# An antibody Fv against a DUF302 domain-containing protein

The starting design is an antibody Fv that sits across a mostly helical surface of a DUF302 domain-containing protein from Candidatus Lambdaproteobacteria. All structures and binding outcomes here are computed, not measured.

Target: MPSNDYGIAVELEGEFGAIREKTIAALKEVGFGLLTEIDAQATIKKKIDKDLEPYSILGFCNPGYAYHGMTNEKDIGLLLPCNVLIRELKPGRFKVTALHPVKMFQIVGRADMMPLAKEVTALLKQAIATLGA

Starting design: VH: EVQLVESGGGLVQPGGSLRLSCEASEITISSYSMNWVRQAPGKGLEWVSIISVSGDTYYADSVKGRFTISRDNSKNTMYLQMNSLRAEDTAVYYCARLDYNHSLDFWGQGTLVTVSS VL: QSVLTQPPSVSAAPGQKVTISCSGSSSNIGKDLVSWYQQLPGTAPKLLIYDDSKRASGIPDRFSGSKSGTSATLGITGLQTGDEADYYCGTFDLNKMSFVFGGGTKLTVL

Here is the predicted structure of the unmutated complex.
Amino acid sequence: MPSNDYGIAVELEGEFGAIREKTIAALKEVGFGLLTEIDAQATIKKKIDKDLEPYSILGFCNPGYAYHGMTNEKDIGLLLPCNVLIRELKPGRFKVTALHPVKMFQIVGRADMMPLAKEVTALLKQAIATLGA
Amino acid sequence: EVQLVESGGGLVQPGGSLRLSCEASEITISSYSMNWVRQAPGKGLEWVSIISVSGDTYYADSVKGRFTISRDNSKNTMYLQMNSLRAEDTAVYYCARLDYNHSLDFWGQGTLVTVSS
Amino acid sequence: QSVLTQPPSVSAAPGQKVTISCSGSSSNIGKDLVSWYQQLPGTAPKLLIYDDSKRASGIPDRFSGSKSGTSATLGITGLQTGDEADYYCGTFDLNKMSFVFGGGTKLTVL
């Protein structure tokens, strides 16, 4: 599997809660608000009584880019919101991975939507870089 | 408060060159698509050029091949290199930020470029 | 040449209402969000309305925006002499990464 082909990632040391708050703040600085959150660890434990490491799926949205996408390709909602994963690699070390919109938009197959994808990719890269700093 | 300050305007002869600058404060310009907009004396607003967040550049047909937009992120400054200037390029040049709602929400006060022999 | 058409001028008395139209097409206003700009004499433009109908920060609610099909409208009620300005509509085409303005409308408050 190509490394980071569908994601933009950074590894951080710290506590899950602090990393979560930093991630939300970094995405907000580039215009992306948190819309959804799935606690996969808690969900798997509740549903099938199996242990999973801390693993959260956070859905982010920039309304202007989302509106443009949905007015130009009505089914683009299948690729939204922009998911960011926070998962524990080992105690005290986490990987934060945002989806890579350019890679994902290749599924859509519309060249005229690549400027949208490139803009969102650049913003997500800036947010992830802020976390790493 | 976001501030955009243009500079570099002046009097230049047809065929000459001029470089405009737009220095930003209270925002990081690489996080926004930044624009040049011009207004000839007594005329309406005309969009000139954009440098996108991804770094791609786009131009109005009237300036393609003669003008080049760029930015220096370390100086938080955008530039417009204007070559082969014509009388029709005489205008006040504004820099403007494209916000995430895709509107021009902050504007500088403009810098005057006069192209005259 | 402006692809967005505005009347060159409108006028009304203080306290009255005026509307300013912006006519476009399915390739711009029909698919892209509309914004409106006020330019007072001798000053830079400022944003009034974004996202077709939302007021920018600090803009009083006597300014309103709307869109129907391929046309947009700026409404101003309770006209004041300080509202004398040029008004521009605009749209951003994210596919082409380009912005376009209407030709502008001069508002005179008599």

H: and L: mark the binder's heavy and light chains, and residues without a prefix belong to the target. Numbering runs sequentially along each chain, not by an antibody scheme.

H:S33, H:S52, H:V53 and H:S54 hydrogen-bond to E119, with neighbouring heavy-chain residues reaching K118 and Q126. CDR-H3 lies against V30, G31, G64, Y65 and L123. The light chain covers the patches around H68 and P115.

Each round mutates the working design, the best so far, and is compared with it. At first this is the starting design.

## Contacts across both chains

Round 1. L:L94 in CDR-L3 rests against Y65, H68 and L116. What does L:L94→I do?

Result: The predicted effect is strongly negative, and the mutation is dropped. The variant has no reliable modelled position on the target. Isoleucine branches closer to the backbone than leucine, so it may fit this patch poorly despite being similarly hydrophobic.

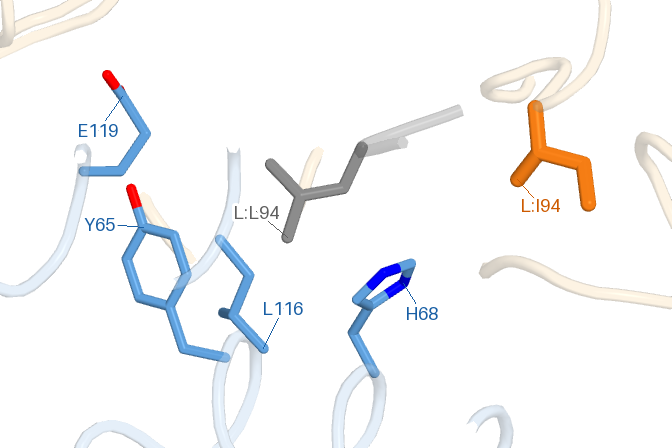
L:L94→I is overlaid on the earlier pose near Y65, H68, L116 and E119, with the old side chain gray, the new one orange and target residues blue. Dashes in these pictures mark polar contacts in a single prediction; only those that persist from model to model count as bonds in the text.

Round 2. H:D56 in CDR-H2 forms a salt bridge with K118, while L:M97 in CDR-L3 touches P115 and E119. How do H:D56→G and L:M97→F fare together?

Result: The variant is predicted to bind much more weakly and is set aside. Its placement is uncertain. Glycine cannot make the salt bridge, and a rigid ring may not fit where methionine bends, but the two effects cannot be separated.

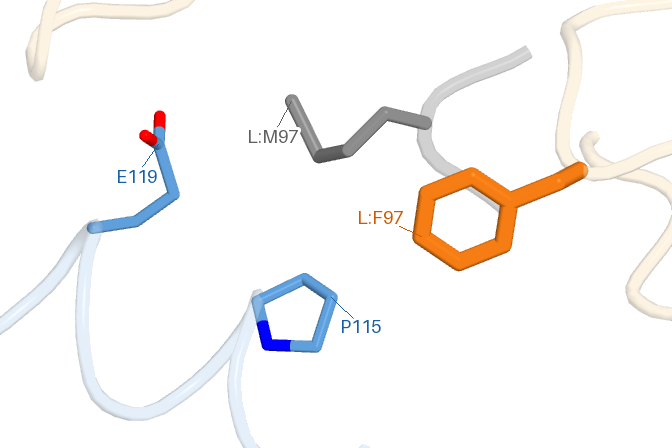
L:M97→F is overlaid on the earlier pose beside P115 and E119.

Round 3. H:Y100 in CDR-H3 lies on V30, G31 and L123, and L:L33 in CDR-L1 meets Y67. What follows from H:Y100→L with L:L33→F?

Result: Much weaker binding is predicted, so neither is kept. No dependable complex emerges. Losing a flat ring over G31 could be responsible, as could crowding at Y67.

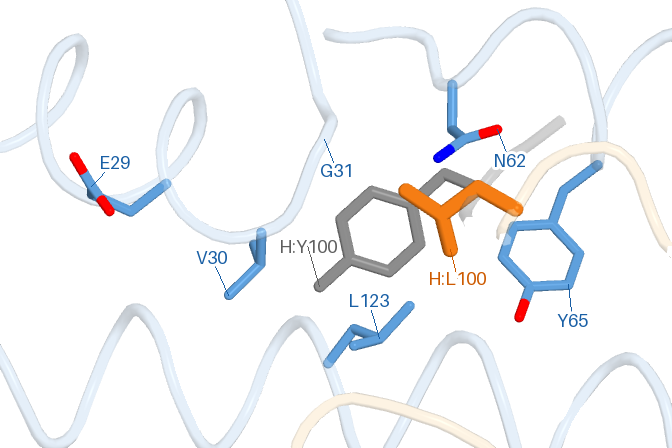
H:Y100→L is shown with V30, G31, Y65 and L123.

## The heavy-chain loops around E119

Round 4. H:S33 in CDR-H1 hydrogen-bonds to E119. What happens with H:S33→K?

Result: The predicted effect is negative, and serine stays. The lysine lies against E119, forms a salt bridge with it and hydrogen-bonds to Y65. These contacts do not explain the decline, though confining a long, charged side chain may cost more than they return.

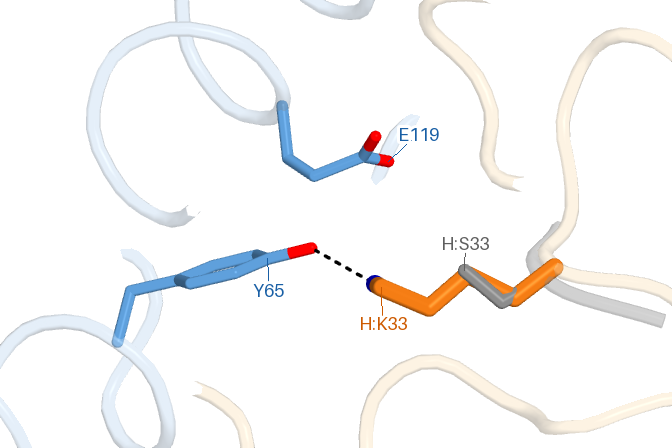
H:S33→K is shown with Y65 and E119.

Round 5. H:S30 in CDR-H1 has a backbone hydrogen bond to Q126, and H:Y100 covers V30, G31 and L123. What comes of pairing H:S30→Q with H:Y100→R?

Result: This pair is predicted to bind far more weakly and is discarded. The binder cannot be placed with confidence. Arginine's charge may suit the largely nonpolar patch poorly, although the glutamine could also contribute.

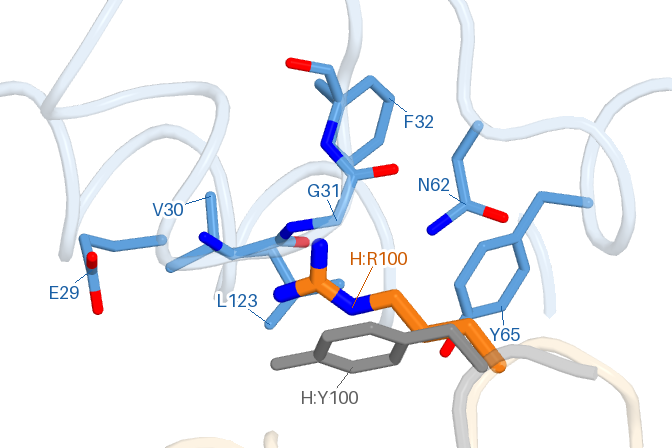
H:Y100→R is overlaid on the earlier pose near E29, V30, G31 and L123.

Round 6. H:V53 in CDR-H2 nestles against E119, A122 and L123, and its backbone hydrogen-bonds to E119. How does H:V53→T compare?

Result: The predicted effect is strongly negative, so valine remains. The variant's contacts are uncertain. Threonine has nearly the same shape but replaces a methyl with a hydroxyl, suggesting that the surface at A122 and L123 prefers a nonpolar partner.

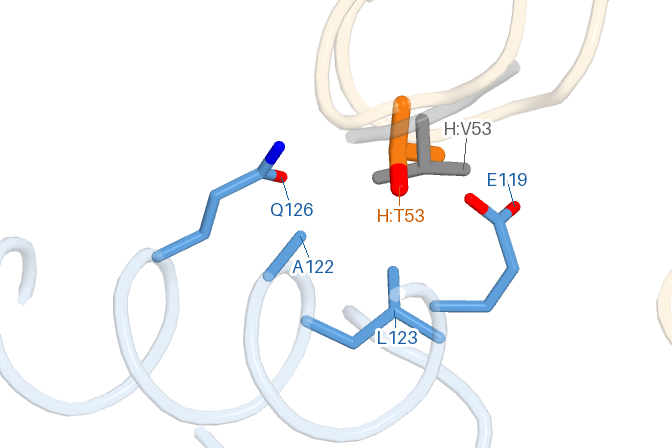
H:V53→T is overlaid on the earlier pose beside E119, A122, L123 and Q126.

Round 7. H:S54 in CDR-H2 touches K118 and hydrogen-bonds to E119 through both backbone and side chain. L:K31 in CDR-L1 only grazes Y67 and T71. What do H:S54→D and L:K31→R do?

Result: Predicted binding is far weaker, and both are dropped. No trustworthy arrangement is found. Aspartate replaces a hydrogen-bond donor with a negative charge beside E119, making repulsion plausible, but neither mutation is tested alone.

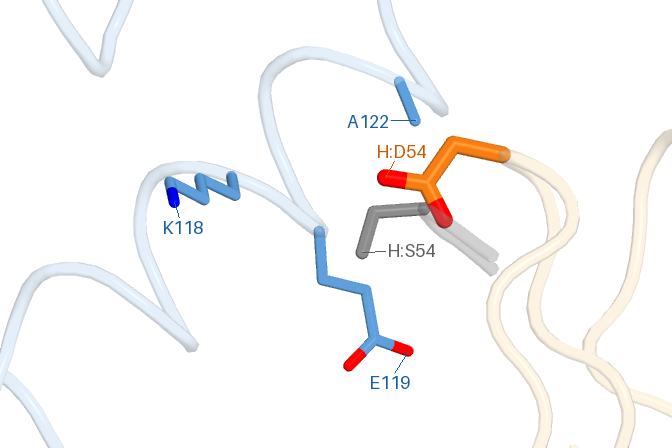
H:S54→D is shown with K118, E119 and A122.

Round 8. H:S33 still offers its hydroxyl to E119. What is the effect of H:S33→G?

Result: The design is predicted to bind much more weakly, and serine is retained. Its fit to the target is unresolved. Glycine removes the hydroxyl and may loosen the loop. Together with the lysine result, this suggests a need for a compact hydrogen-bond donor.

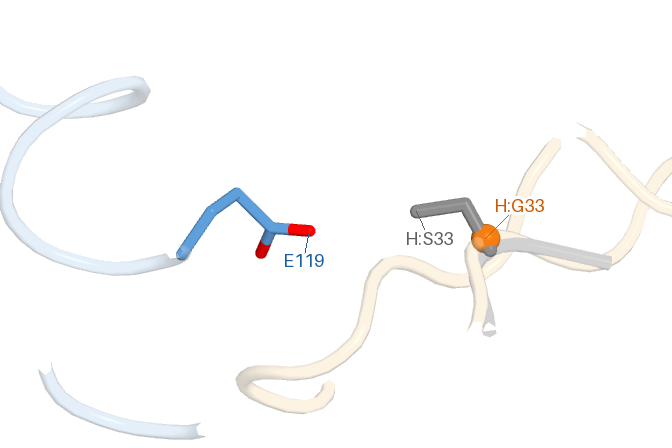
H:S33→G is overlaid on the earlier pose beside E119.

Round 9. With H:V53 seated against E119, A122 and L123, how does H:V53→R fare?

Result: A large negative effect is predicted, leaving the working design unchanged. There is no reliable structure to inspect. Arginine could in principle pair with E119, but, as with threonine, a polar group probably suits this small hydrophobic seat poorly, and its bulk may add strain.

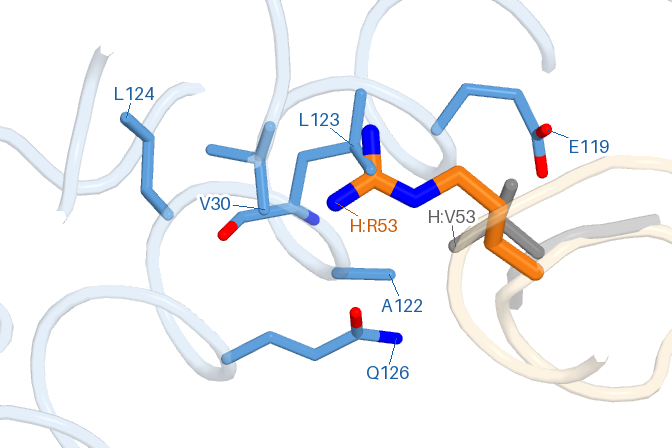
H:V53→R is overlaid on the earlier pose near V30, E119, A122, L123 and Q126.

Round 10. H:S52 in CDR-H2 hydrogen-bonds to E119, while H:Y100 rests on V30, G31 and L123. What happens with H:S52→I and H:Y100→G?

Result: The predicted effect is strongly negative, and neither carries forward. The binding geometry is uncertain. Glycine removes all of tyrosine's side-chain packing, a plausible cost, while isoleucine's share is unknown.

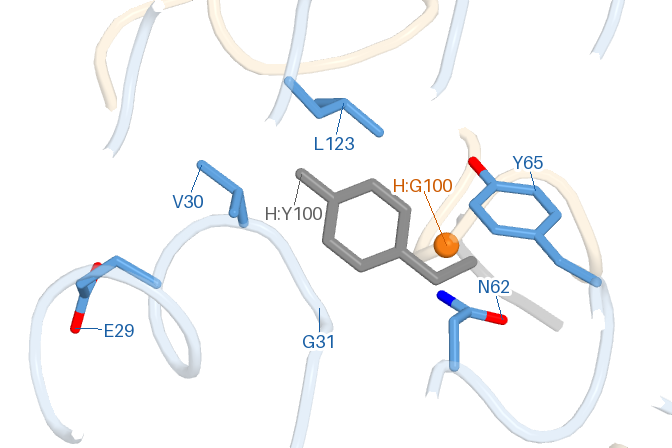
H:Y100→G is shown with V30, G31, Y65 and L123.

Round 11. H:S52 remains a hydrogen-bond partner of E119. What does H:S52→L do?

Result: The variant is predicted to bind much more tightly and becomes the working design. Leucine presses against E119 in place of the hydrogen bond. Elsewhere, H:Y100 reaches E29, L:K31 meets H68, and L:G30 gains a backbone hydrogen bond to Y67. Contacts are lost between L:L94 and L116, L:N95 and N72, and L:M97 and E119.

Because E119 has other donors, covering its nonpolar stem may be worth more than another hydrogen bond. The distant changes suggest that the whole Fv also settles differently.

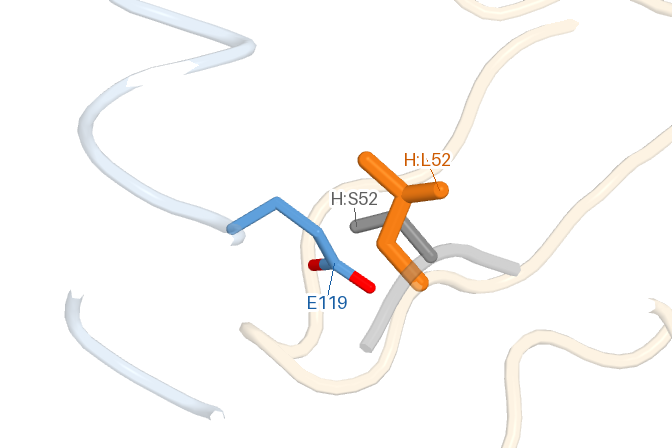
H:S52→L is shown with E119.

## CDR-H3 and CDR-L3

Round 12. H:Y100 now touches E29, V30, G31 and L123, with a backbone hydrogen bond to N62. L:N95 in CDR-L3 hydrogen-bonds to H68. How do H:Y100→H and L:N95→S fare?

Result: The predicted effect is positive, and both join H:S52→L in the working design. Histidine keeps the contacts with V30, G31 and N62, leaves L123, and hydrogen-bonds to the backbone of E29. Serine preserves the bond to H68. A smaller polar ring may suit the exposed backbone while still lying flat over G31, but either mutation could account for the gain.

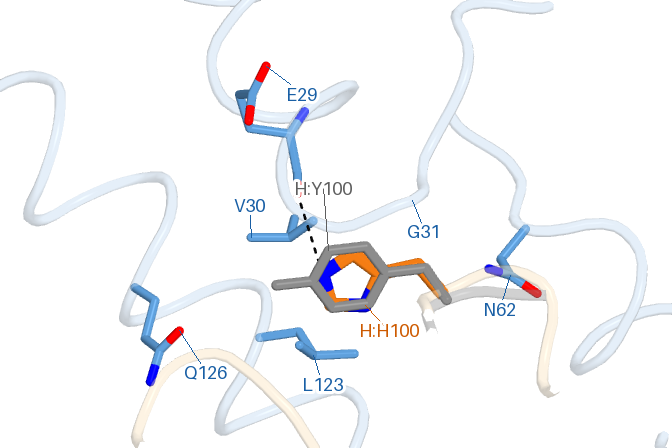
H:Y100→H is shown with E29, V30, G31, N62 and L123.

Round 13. L:M97 now leans on P115 and L116. What follows from L:M97→E?

Result: Far weaker binding is predicted, so methionine stays. Glutamate touches P115 but loses L116, while H:D56 gains packing against K118. The likely cost is placing a charge on a hydrophobic patch, near the already negative E119.

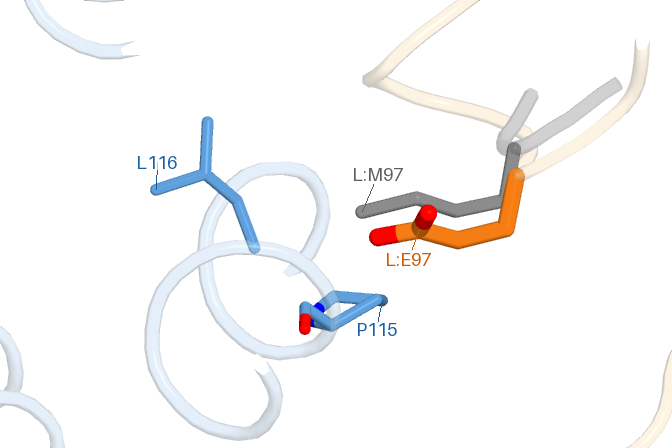
L:M97→E is shown with P115 and L116.

Round 14. H:N101 in CDR-H3 makes no consistent contact with the target. What does H:N101→F do?

Result: The predicted effect is roughly neutral, and the mutation is not adopted. Phenylalanine lies against Y65, H68 and L116, with a backbone hydrogen bond to H68. H:H100 gains a hydrogen bond to N62 and contact with Y65, and H:H102 reaches P63. However, H:S54 loses its side-chain bond to E119, and H:H100 loses its bond to E29 and its contact with V30. The gains and losses may cancel.

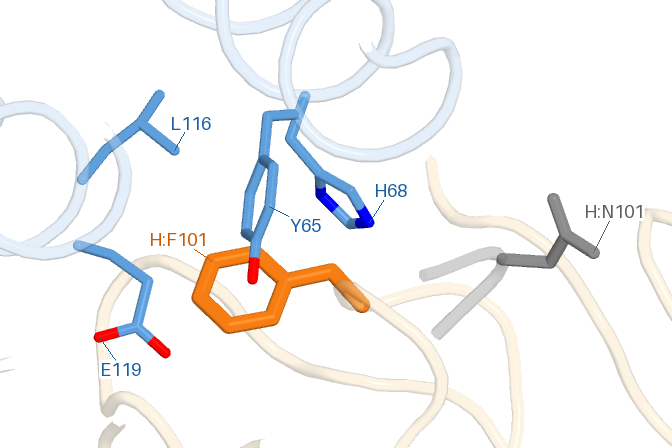
H:N101→F is shown near Y65, H68, L116 and E119, with the old binder overlaid on the new pose.

## The whole interface

The best design carries H:S52→L, H:Y100→H and L:N95→S. It is predicted to bind much more tightly than the starting design, with a confidently modelled interface.

Final design: VH: EVQLVESGGGLVQPGGSLRLSCEASEITISSYSMNWVRQAPGKGLEWVSIILVSGDTYYADSVKGRFTISRDNSKNTMYLQMNSLRAEDTAVYYCARLDHNHSLDFWGQGTLVTVSS VL: QSVLTQPPSVSAAPGQKVTISCSGSSSNIGKDLVSWYQQLPGTAPKLLIYDDSKRASGIPDRFSGSKSGTSATLGITGLQTGDEADYYCGTFDLSKMSFVFGGGTKLTVL

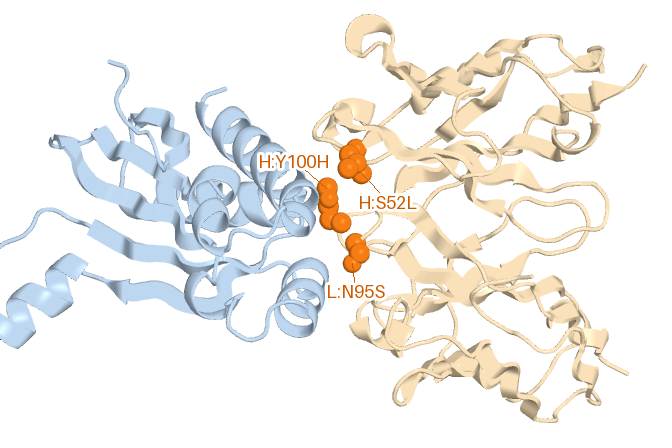
The final complex shows the target in pale blue and the binder in pale orange, with side chains that differ from the start as orange spheres.

What does this target want from a binder?

Around E119, the predictions favor small hydrogen-bond donors at H:S33 and H:S54, with nonpolar packing from H:L52 and H:V53. Nearby, H:D56 supplies an acidic partner for K118. Over V30 and G31 they appear to favor a flat ring such as H:H100, although every mutation there comes paired with another. On the light chain, they favor leucine at L:L94 against Y65 and H68, a small polar partner for H68 at L:S95, and a flexible hydrophobic side chain at L:M97 against P115 and L116.

The predictions argue against polar replacements for H:V53, glycine or lysine at H:S33, isoleucine at L:L94, and an acid at L:M97 or, less certainly, H:S54. Extra contacts alone do not bring tighter predicted binding, so each should be weighed against what it displaces.